# An Antibody Fv Against a Bacterial DUF433 Domain-Containing Protein

The starting design is an antibody Fv whose VH spans helices and loops of a bacterial DUF433 domain-containing protein, while its VL rests against target loops. Every effect on binding described here, like every structure, is computed rather than measured.

Target: METTLLNRITNNPAILTGKPVIRGMRISVEQILKMLARGISHEDILEEFPLLEDDDIKACLVYAANMISHDVERA

Starting design: VH: QVQLVQSGAEVKKPGASVKVSCKAFGYIFLAHVIHWVRQAPGQGLEWVGWIDPIDGETNYAQKFQGRVTMTRDTSISTAYMELSRLRSDDTAVYYCARSVSPGDPLDIWGQGTMVTVSS VL: DIQMTQSPSSVSASVGDRVTIACRASESIYDNLNWYQQRPGKAPQLLIYAADNLESGVPSRFSGSGSGTDFTLTINSLQPEDFATYYCQQSYNYRSTFGGGTKLEIK

Folding the sequences together gives this model.
């Protein structure tokens, strides 16, 4: 499940200078996380960006959690 | 309806400052970046900078660094551009426009605000 | 900053003609090139994004092509409402720059 979600996150130097994005779209993980932090709901995000799926938002969260987990283990 | 509505025309003297507003309607203000683009009479388009309303991050064209300040008020879905120490060659129409991220196309533009700088 | 060189600066053509406008970037921008139409007295409007994608509502007589540094906008079967100035714009490096514009005059 988590590995399948992480496959939704891609990097391409041609897209947003290589920032992590959702399924090759021009929507970054960072942008989604910032919207969630400001209290924008999953429903409102999906309505604003109709090509997104709820699992895309979950993928952003899993991606962030993995970044934190890997940093701690490697430090 | 998605739109950006700008404040009215301004006439200023050299050395003054001007603050132009850009109010967003019909979309989630925090989900899009606001750019400012100007156009002197008879001239092309010139990018001034952008602001990300989510955290207030800005990026200014080098030509305007030190004279421009971009701000926003998220409670009223409004972005602002203030240009200081005005000179006659700042006379232009100033547009606001939105994009999803700073690297994305400008899909919605405001109607423009004419700023005239004359003695 | 990435410089955008647009040519020609003006073109005069007849209704029904095919017109091609060129835009060149000073370094590779991949496909991060957008085209805007500005009619006299109006704000610019997005025509084409990411080199070759038509914005919703744009007539199919408009098309874009190119990648890297060399890009073109083509208008097939020119119509009277196409009288406008056209701008290319890169946004790849988050510090946008515009081409100098191409004024299209219809005879």
């Amino acid at each position: 499940m988590e590995t399948t979600l992480l496959n939704r996150i891609t990097n391409n130097p041609a897209i947003l200078t290589g920032k992590p994005v959702i399924r090759g779209m021009r929507i970054s993980v960072e942008q989604i996380l910032k919207m969630l932090a400001r209290g924008i709901s999953h429903e409102d995000i999906l309505e604003e960006f109709p090509l997104l799926e709820d699992d895309d938002i979950k993928a952003c969260l899993v991606y962030a959690a993995n970044m934190i987990s890997h940093d701690v283990e490697r430090a | 309806q998605v739109q950006l509505v700008q404040s009215g025309a301004e006439v200023k003297k050299p050395g003054a400052s001007v603050k132009v507003s850009c109010k967003a309607f019909g979309y989630i203000f925090l989900a899009h970046v606001i750019h400012w683009v100007r156009q002197a009479p008879g001239q092309g388009l010139e990018w001034v900078g952008w602001i990300d309303p989510i955290d207030g991050e800005t990026n200014y064209a080098q030509k305007f660094q030190g004279r421009v300040t971009m701000t926003r008020d998220t409670s009223i879905s409004t972005a602002y551009m203030e240009l200081s120490r005005l000179r006659s060659d700042d006379t232009a129409v100033y547009y606001c426009a939105r994009s999803v991220s700073p690297g994305d196309p400008l899909d919605i533009w405001g109607q423009g605000t004419m700023v005239t700088v004359s003695s | 900053d990435i410089q955008m060189t647009q040519s020609p600066s003006s073109v005069s053509a007849s209704v029904g003609d095919r017109v091609t406008i060129a835009c060149r970037a000073s370094e590779s921008i991949y496909d991060n090139l957008n085209w805007y139409q500005q009619r006299p007295g109006k704000a610019p409007q997005l025509l084409i994004y990411a080199a070759d994608n038509l914005e919703s509502g744009v007539p199919s007589r408009f098309s874009g092509s190119g990648s890297g540094t060399d890009f073109t906008l083509t208008i097939n079967s020119l119509q009277p409402e196409d009288f406008a100035t056209y701008y290319c714009q890169q946004s790849y490096n988050y510090r946008s720059t515009f081409g100098g514009g191409t004024k299209l005059e219809i005879k």

Numbering is sequential along each chain. Binder residues are marked VH or VL, and unmarked residues belong to the target.

VH Ile28, Leu30 and Ile54 cover a largely helical patch including Met35, Arg38, Ile40 and Glu48. CDR-H3 reaches Arg26, Gln31 and Phe49, and three VL tyrosines line the loop from Pro13 to Lys19. Each mutant is built on the current lead, initially this design, and compared with it.

## 1. Threonine in place of VL Tyr30

This tyrosine lies against Ala14. True or false: threonine would boost predicted affinity?

Result: False; predicted affinity falls sharply. No reliable pose emerges, but threonine may be too small to replace the ring's packing.

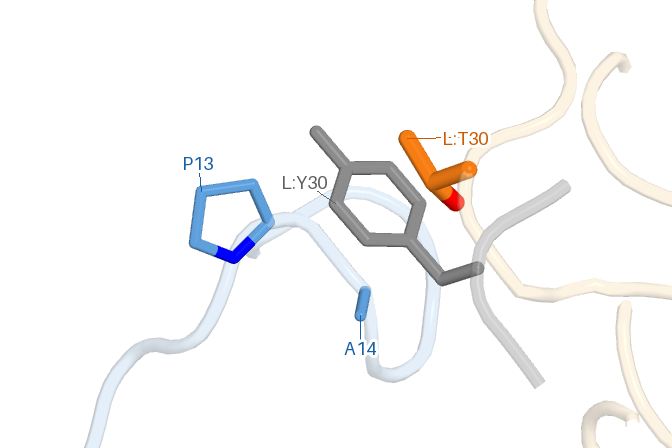
Threonine (orange) replaces VL Tyr30 (gray) beside target Pro13 and Ala14 (blue). In every panel, a dashed line is a polar contact in that particular model; the text goes by what most predictions agree on, which may be fewer bonds.

## 2. Tyrosine in place of VH Leu30

The leucine rests on Arg38 and Ile40. Is modelled binding preserved with tyrosine?

Result: No, modelled binding is reduced. The mutant's placement is uncertain, so crowding by the larger ring is only a possibility.

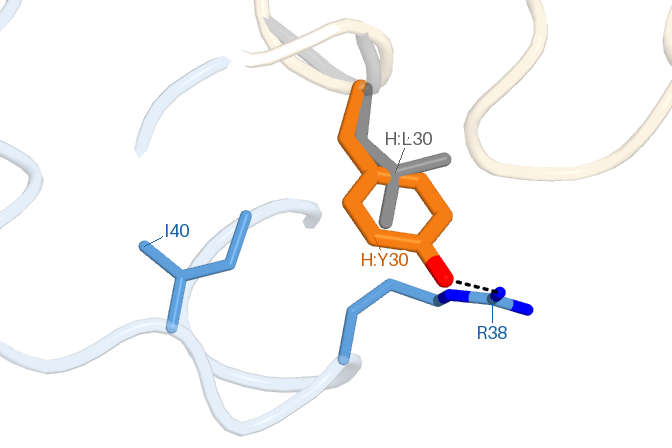
Tyrosine replaces VH Leu30 near Arg38 and Ile40.

## 3. Phenylalanine in place of VH His32

The histidine hydrogen-bonds to Glu48. In which direction does phenylalanine push predicted binding?

Result: Downward, by prediction. There is no dependable structure, but phenylalanine's ring cannot donate that hydrogen bond, a plausible cost.

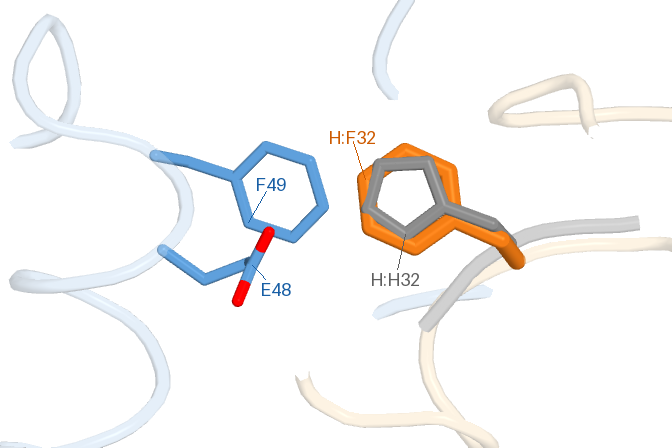
Phenylalanine replaces VH His32 near Glu48 and Phe49.

## 4. Tryptophan in place of VH Ile54

The isoleucine nestles against Lys34, Met35 and Arg38, its backbone hydrogen-bonding to Arg38. Is tryptophan deleterious to computed binding?

Result: Yes, it is predicted to be deleterious. Its contacts are unresolved; tryptophan may fit this helix surface poorly.

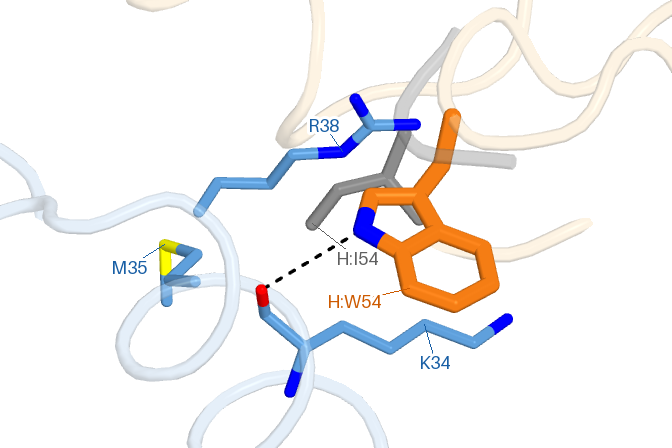
Tryptophan replaces VH Ile54 near Lys34, Met35 and Arg38.

## 5. Asparagine in place of VH Ser101

This CDR-H3 serine only grazes Leu16. Would asparagine be expected to hurt binding?

Result: No, it is predicted to help greatly, and this mutant becomes the current lead. Asparagine packs against Leu16 and hydrogen-bonds to Gln31 and the Arg26 backbone, although VH Ala31 leaves Glu48. Its amide probably reaches partners that serine is too short to engage.

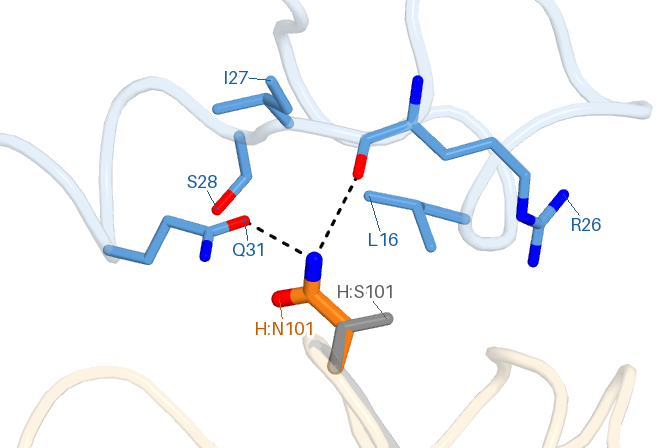
Asparagine replaces VH Ser101 near Leu16, Arg26 and Gln31.

## 6. Aspartate in place of VH Leu30

The leucine contacts Arg38 and Ile40. Which is modelled to bind more strongly, the aspartate mutant or the current lead?

Result: The current lead is predicted to be stronger. Arg38 gains a salt bridge to aspartate and a hydrogen bond to VH Thr74, but loses its bond to the VH Ile54 backbone. That loss and the missing Ile40 packing probably outweigh the charge pairing.

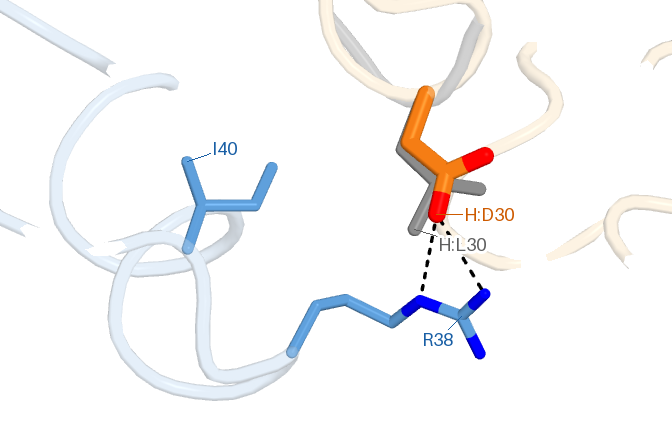
Aspartate replaces VH Leu30 near Arg38 and Ile40.

## 7. Phenylalanine in place of VL Tyr92

The tyrosine hydrogen-bonds to the Pro13 backbone. True or false: phenylalanine would raise computed affinity?

Result: False; computed affinity goes down. The ring merely brushes Pro13 and Thr17, suggesting that the hydroxyl matters in this lead.

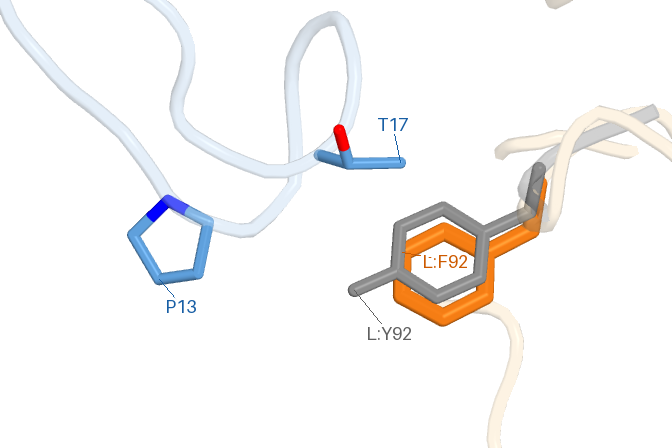
Phenylalanine replaces VL Tyr92 near Pro13 and Thr17.

## 8. Glutamine in place of VH Gly103

The glycine backbone hydrogen-bonds to Arg26. Is predicted binding preserved with glutamine?

Result: Preserved and improved in the model, making this the current lead. Glutamine keeps that bond, packs against Leu16 and hydrogen-bonds to Thr17, probably filling unused space. VL Tyr94 gains a hydrogen bond to Lys19, while VL Tyr92 loses its Pro13 bond and VH Asp104 its packing against Arg26.

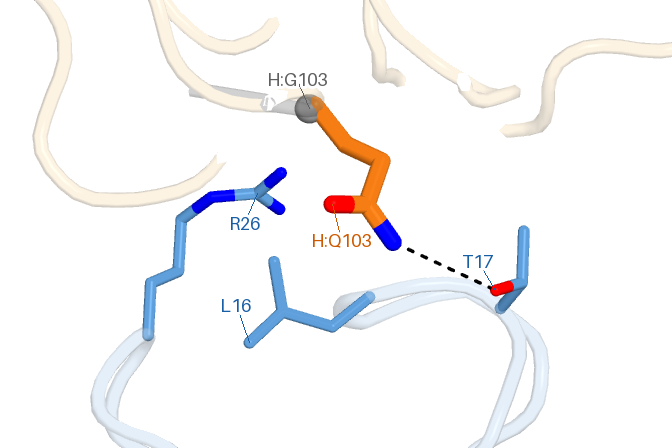
Glutamine replaces VH Gly103 near Leu16, Thr17 and Arg26.

## 9. Leucine in place of VH Val100

The valine leans on Phe49. Which way does leucine move modelled binding?

Result: Modelled binding moves downward. Leucine still meets Phe49, but the hydrogen bonds from VH Asn101 to Gln31 and the VH Gln103 backbone to Arg26 disappear. Despite gains elsewhere, the extra bulk may displace CDR-H3.

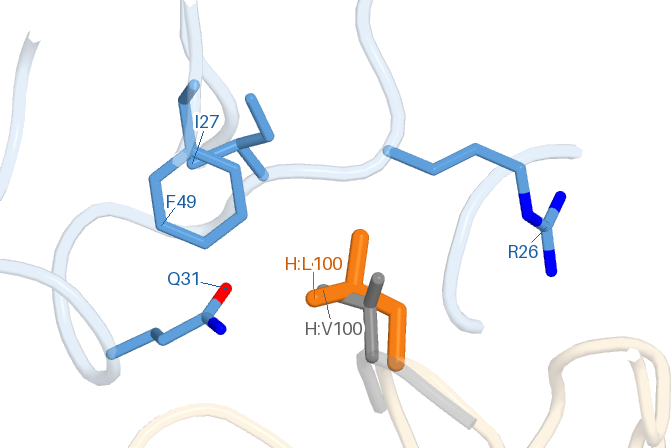
Leucine replaces VH Val100 near Arg26, Gln31 and Phe49.

## 10. Leucine in place of VH Ile54

The isoleucine covers Lys34, Met35 and Arg38. Is its isomer deleterious to predicted binding?

Result: Yes, the predicted loss is large. Leucine keeps the same partners, and VH Asn101 loses its Gln31 bond while other hydrogen bonds appear. These contacts do not explain so large a drop; isoleucine's exact shape may matter.

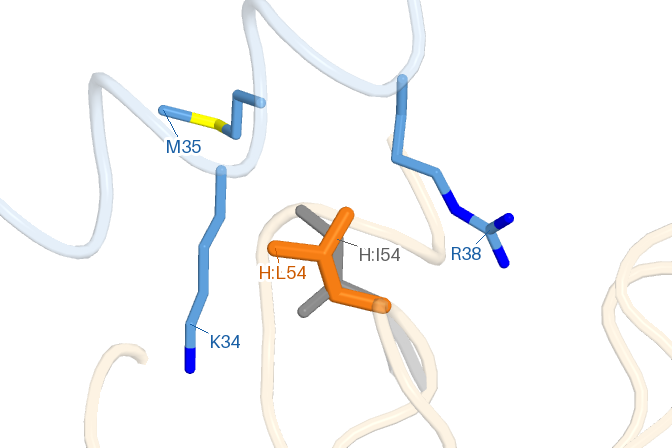
Leucine replaces VH Ile54 near Lys34, Met35 and Arg38.

## 11. Aspartate in place of VH Leu30, alongside VH Gln103

The leucine still sits on Arg38 and Ile40. Would aspartate hurt modelled binding in this background?

Result: Yes, it is predicted to hurt. The Arg38 salt bridge again displaces the Ile40 packing and the VH Ile54 backbone bond, apparently a poor exchange.

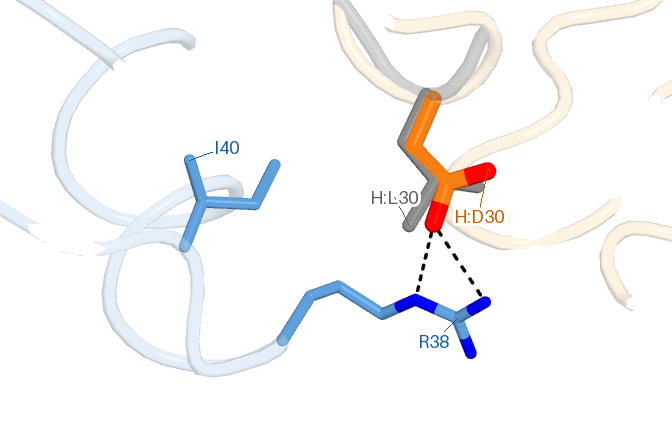
Aspartate stands in for VH Leu30 beside Arg38 and Ile40.

## 12. Glutamate in place of VL Tyr94

The tyrosine hydrogen-bonds to Lys19. Which is expected to bind more strongly, the glutamate mutant or the current lead?

Result: Neither; the predictions are about equal, and the lead stays. Glutamate forms a salt bridge with Lys19, which seems to serve about as well.

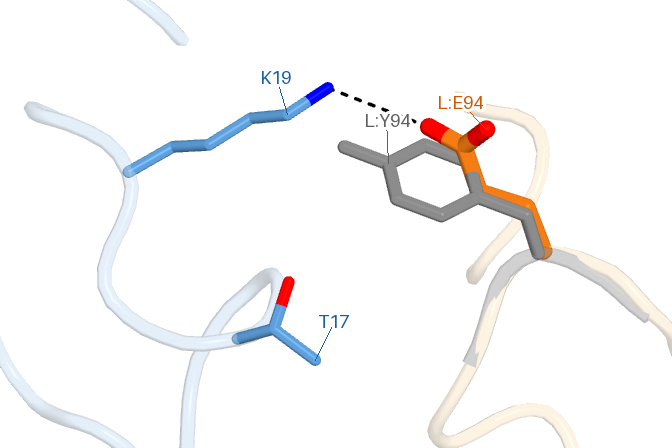
Glutamate replaces VL Tyr94 near Thr17 and Lys19.

## 13. Aspartate in place of VH Glu57, histidine in place of VL Tyr92

The glutamate skims Lys34, and the tyrosine packs against Thr17. True or false: these mutations would boost predicted affinity?

Result: False; predicted affinity declines. Aspartate makes no lasting contact, and histidine scarcely reaches Thr17. Either loss could be responsible.

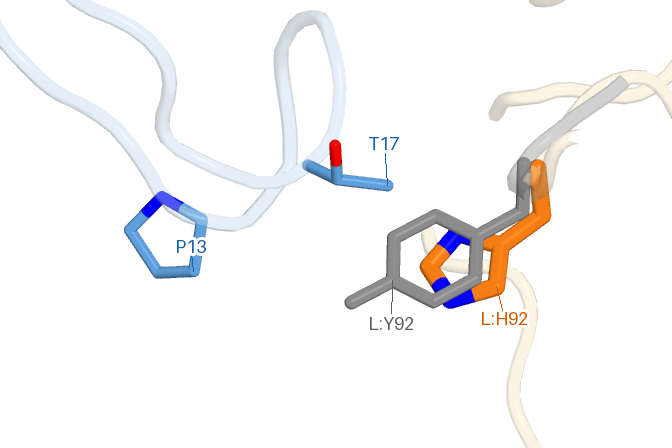
Histidine replaces VL Tyr92 near Pro13 and Thr17.

## 14. Proline in place of VH Asn101

The asparagine touches Leu16 and hydrogen-bonds to Gln31 and the Arg26 backbone. Is computed binding preserved with proline?

Result: No, computed binding is greatly reduced. Proline retains the Leu16 packing but, like serine, makes neither hydrogen bond, which points to the amide's importance.

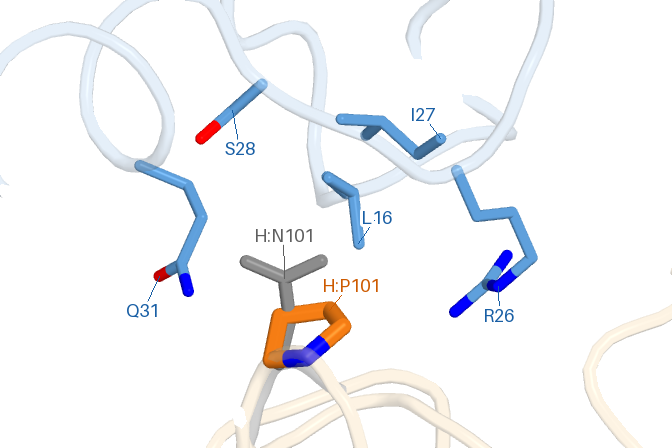
Proline replaces VH Asn101 near Leu16, Arg26 and Gln31.

## 15. Phenylalanine in place of VH Ile28, serine in place of VL Tyr92

The isoleucine meets Ile40, Asp44 and Glu48, with a backbone hydrogen bond to Glu48; the tyrosine rests on Thr17. In which direction does the pair push predicted binding?

Result: Steeply downward, by prediction. Phenylalanine reaches Met35 but loses Asp44 and the backbone bond, while serine hardly contacts Thr17. Their effects cannot be separated.

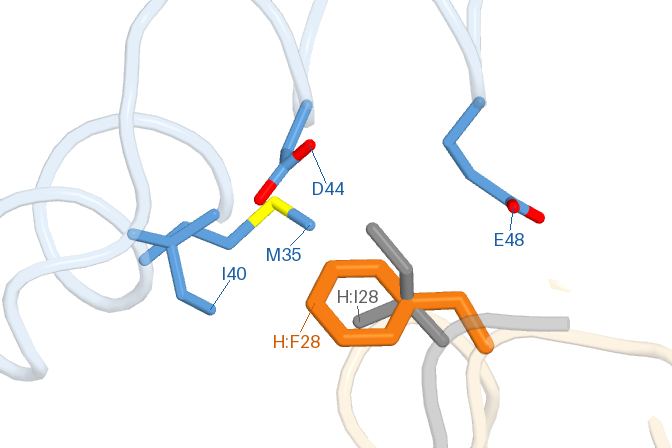
Phenylalanine replaces VH Ile28 near Met35, Ile40, Asp44 and Glu48.

## 16. Leucine in place of VH Ile28, threonine in place of VH Asp104

The isoleucine touches Ile40, Asp44 and Glu48, and the aspartate forms a salt bridge with Arg26. Is the pair deleterious to modelled binding?

Result: No, it is predicted to be advantageous and becomes the current lead. Leucine keeps the Ile40 and Glu48 contacts. Threonine packs against Arg26, which loses its VH Gln103 backbone bond but gains a salt bridge with VL Asp31. VH His32 now meets Phe49, and the VH Val100 backbone bonds to Gln31. This rearrangement may explain the gain, though neither mutation can be credited alone.

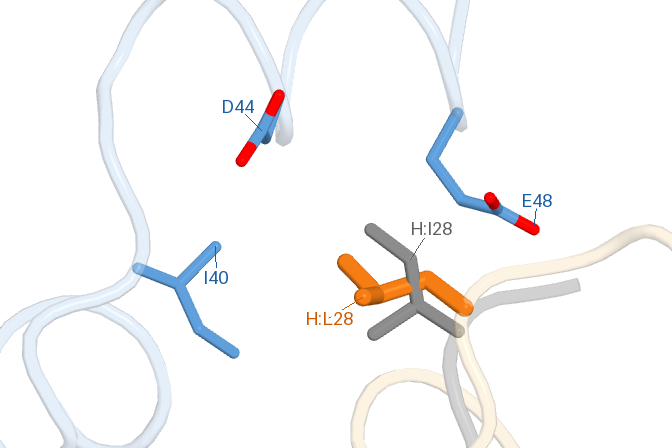
Leucine replaces VH Ile28 near Ile40, Asp44 and Glu48.

## 17. Glycine in place of VL Ala50

The alanine only just reaches Arg26. Would glycine be expected to hurt binding?

Result: No real effect is predicted, and the lead stands. Glycine has no persistent target contact, so the methyl group probably contributes little.

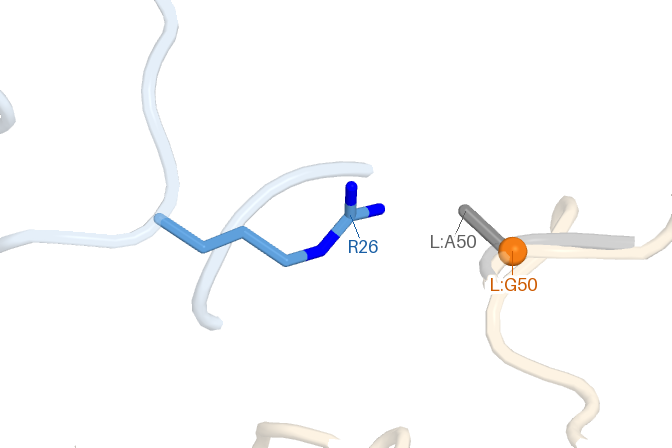
Glycine replaces VL Ala50 near Arg26.

## 18. Phenylalanine in place of VH Leu28, histidine in place of VH Thr104

The leucine lies on Ile40 and Glu48, the threonine on Arg26. Which has stronger predicted binding, this mutant or the current lead?

Result: The current lead, by a wide predicted margin. The packing partners remain, and histidine even adds a hydrogen bond to the Arg26 backbone. The contacts leave the drop unexplained, though either ring may be too bulky.

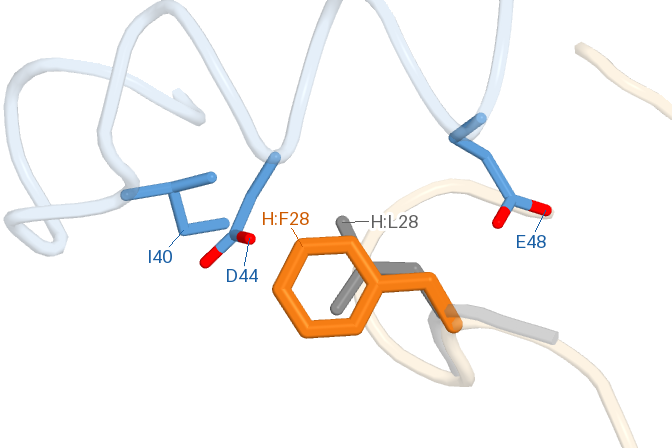
Phenylalanine replaces VH Leu28 near Ile40, Asp44 and Glu48.

## What this target wants from a binder

Mutant 16 is the overall best, with far better predicted binding than the start. It carries VH Leu28, Asn101, Gln103 and Thr104, with VL unchanged.

Final design: VH: QVQLVQSGAEVKKPGASVKVSCKAFGYLFLAHVIHWVRQAPGQGLEWVGWIDPIDGETNYAQKFQGRVTMTRDTSISTAYMELSRLRSDDTAVYYCARSVNPQTPLDIWGQGTMVTVSS VL: DIQMTQSPSSVSASVGDRVTIACRASESIYDNLNWYQQRPGKAPQLLIYAADNLESGVPSRFSGSGSGTDFTLTINSLQPEDFATYYCQQSYNYRSTFGGGTKLEIK

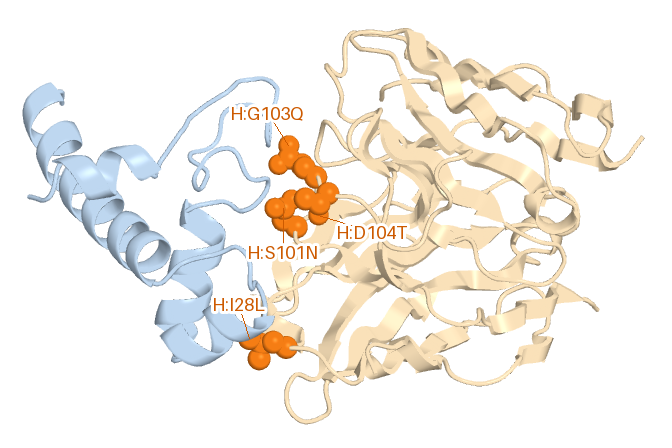
The final complex shows the target in pale blue, the binder in pale orange and the mutated side chains as orange spheres.

The predictions favor amide side chains in CDR-H3: VH Asn101 to bond with Gln31 and the Arg26 backbone, and VH Gln103 to reach Thr17, both packing against Leu16. Around the helices they favor moderately sized aliphatic residues, namely VH Leu30, Ile54 and Val100, with VH His32 as a polar partner for Glu48. VH Leu28 and Thr104 are supported only as a pair.

Along the target loop, the predictions favor keeping VL Tyr30 and Tyr92, while VL position 94 accepts tyrosine or glutamate opposite Lys19. They disfavor large rings at VH positions 30 and 54, trading VH Leu30's packing for a salt bridge, and even conservative leucine substitutions at VH positions 54 and 100.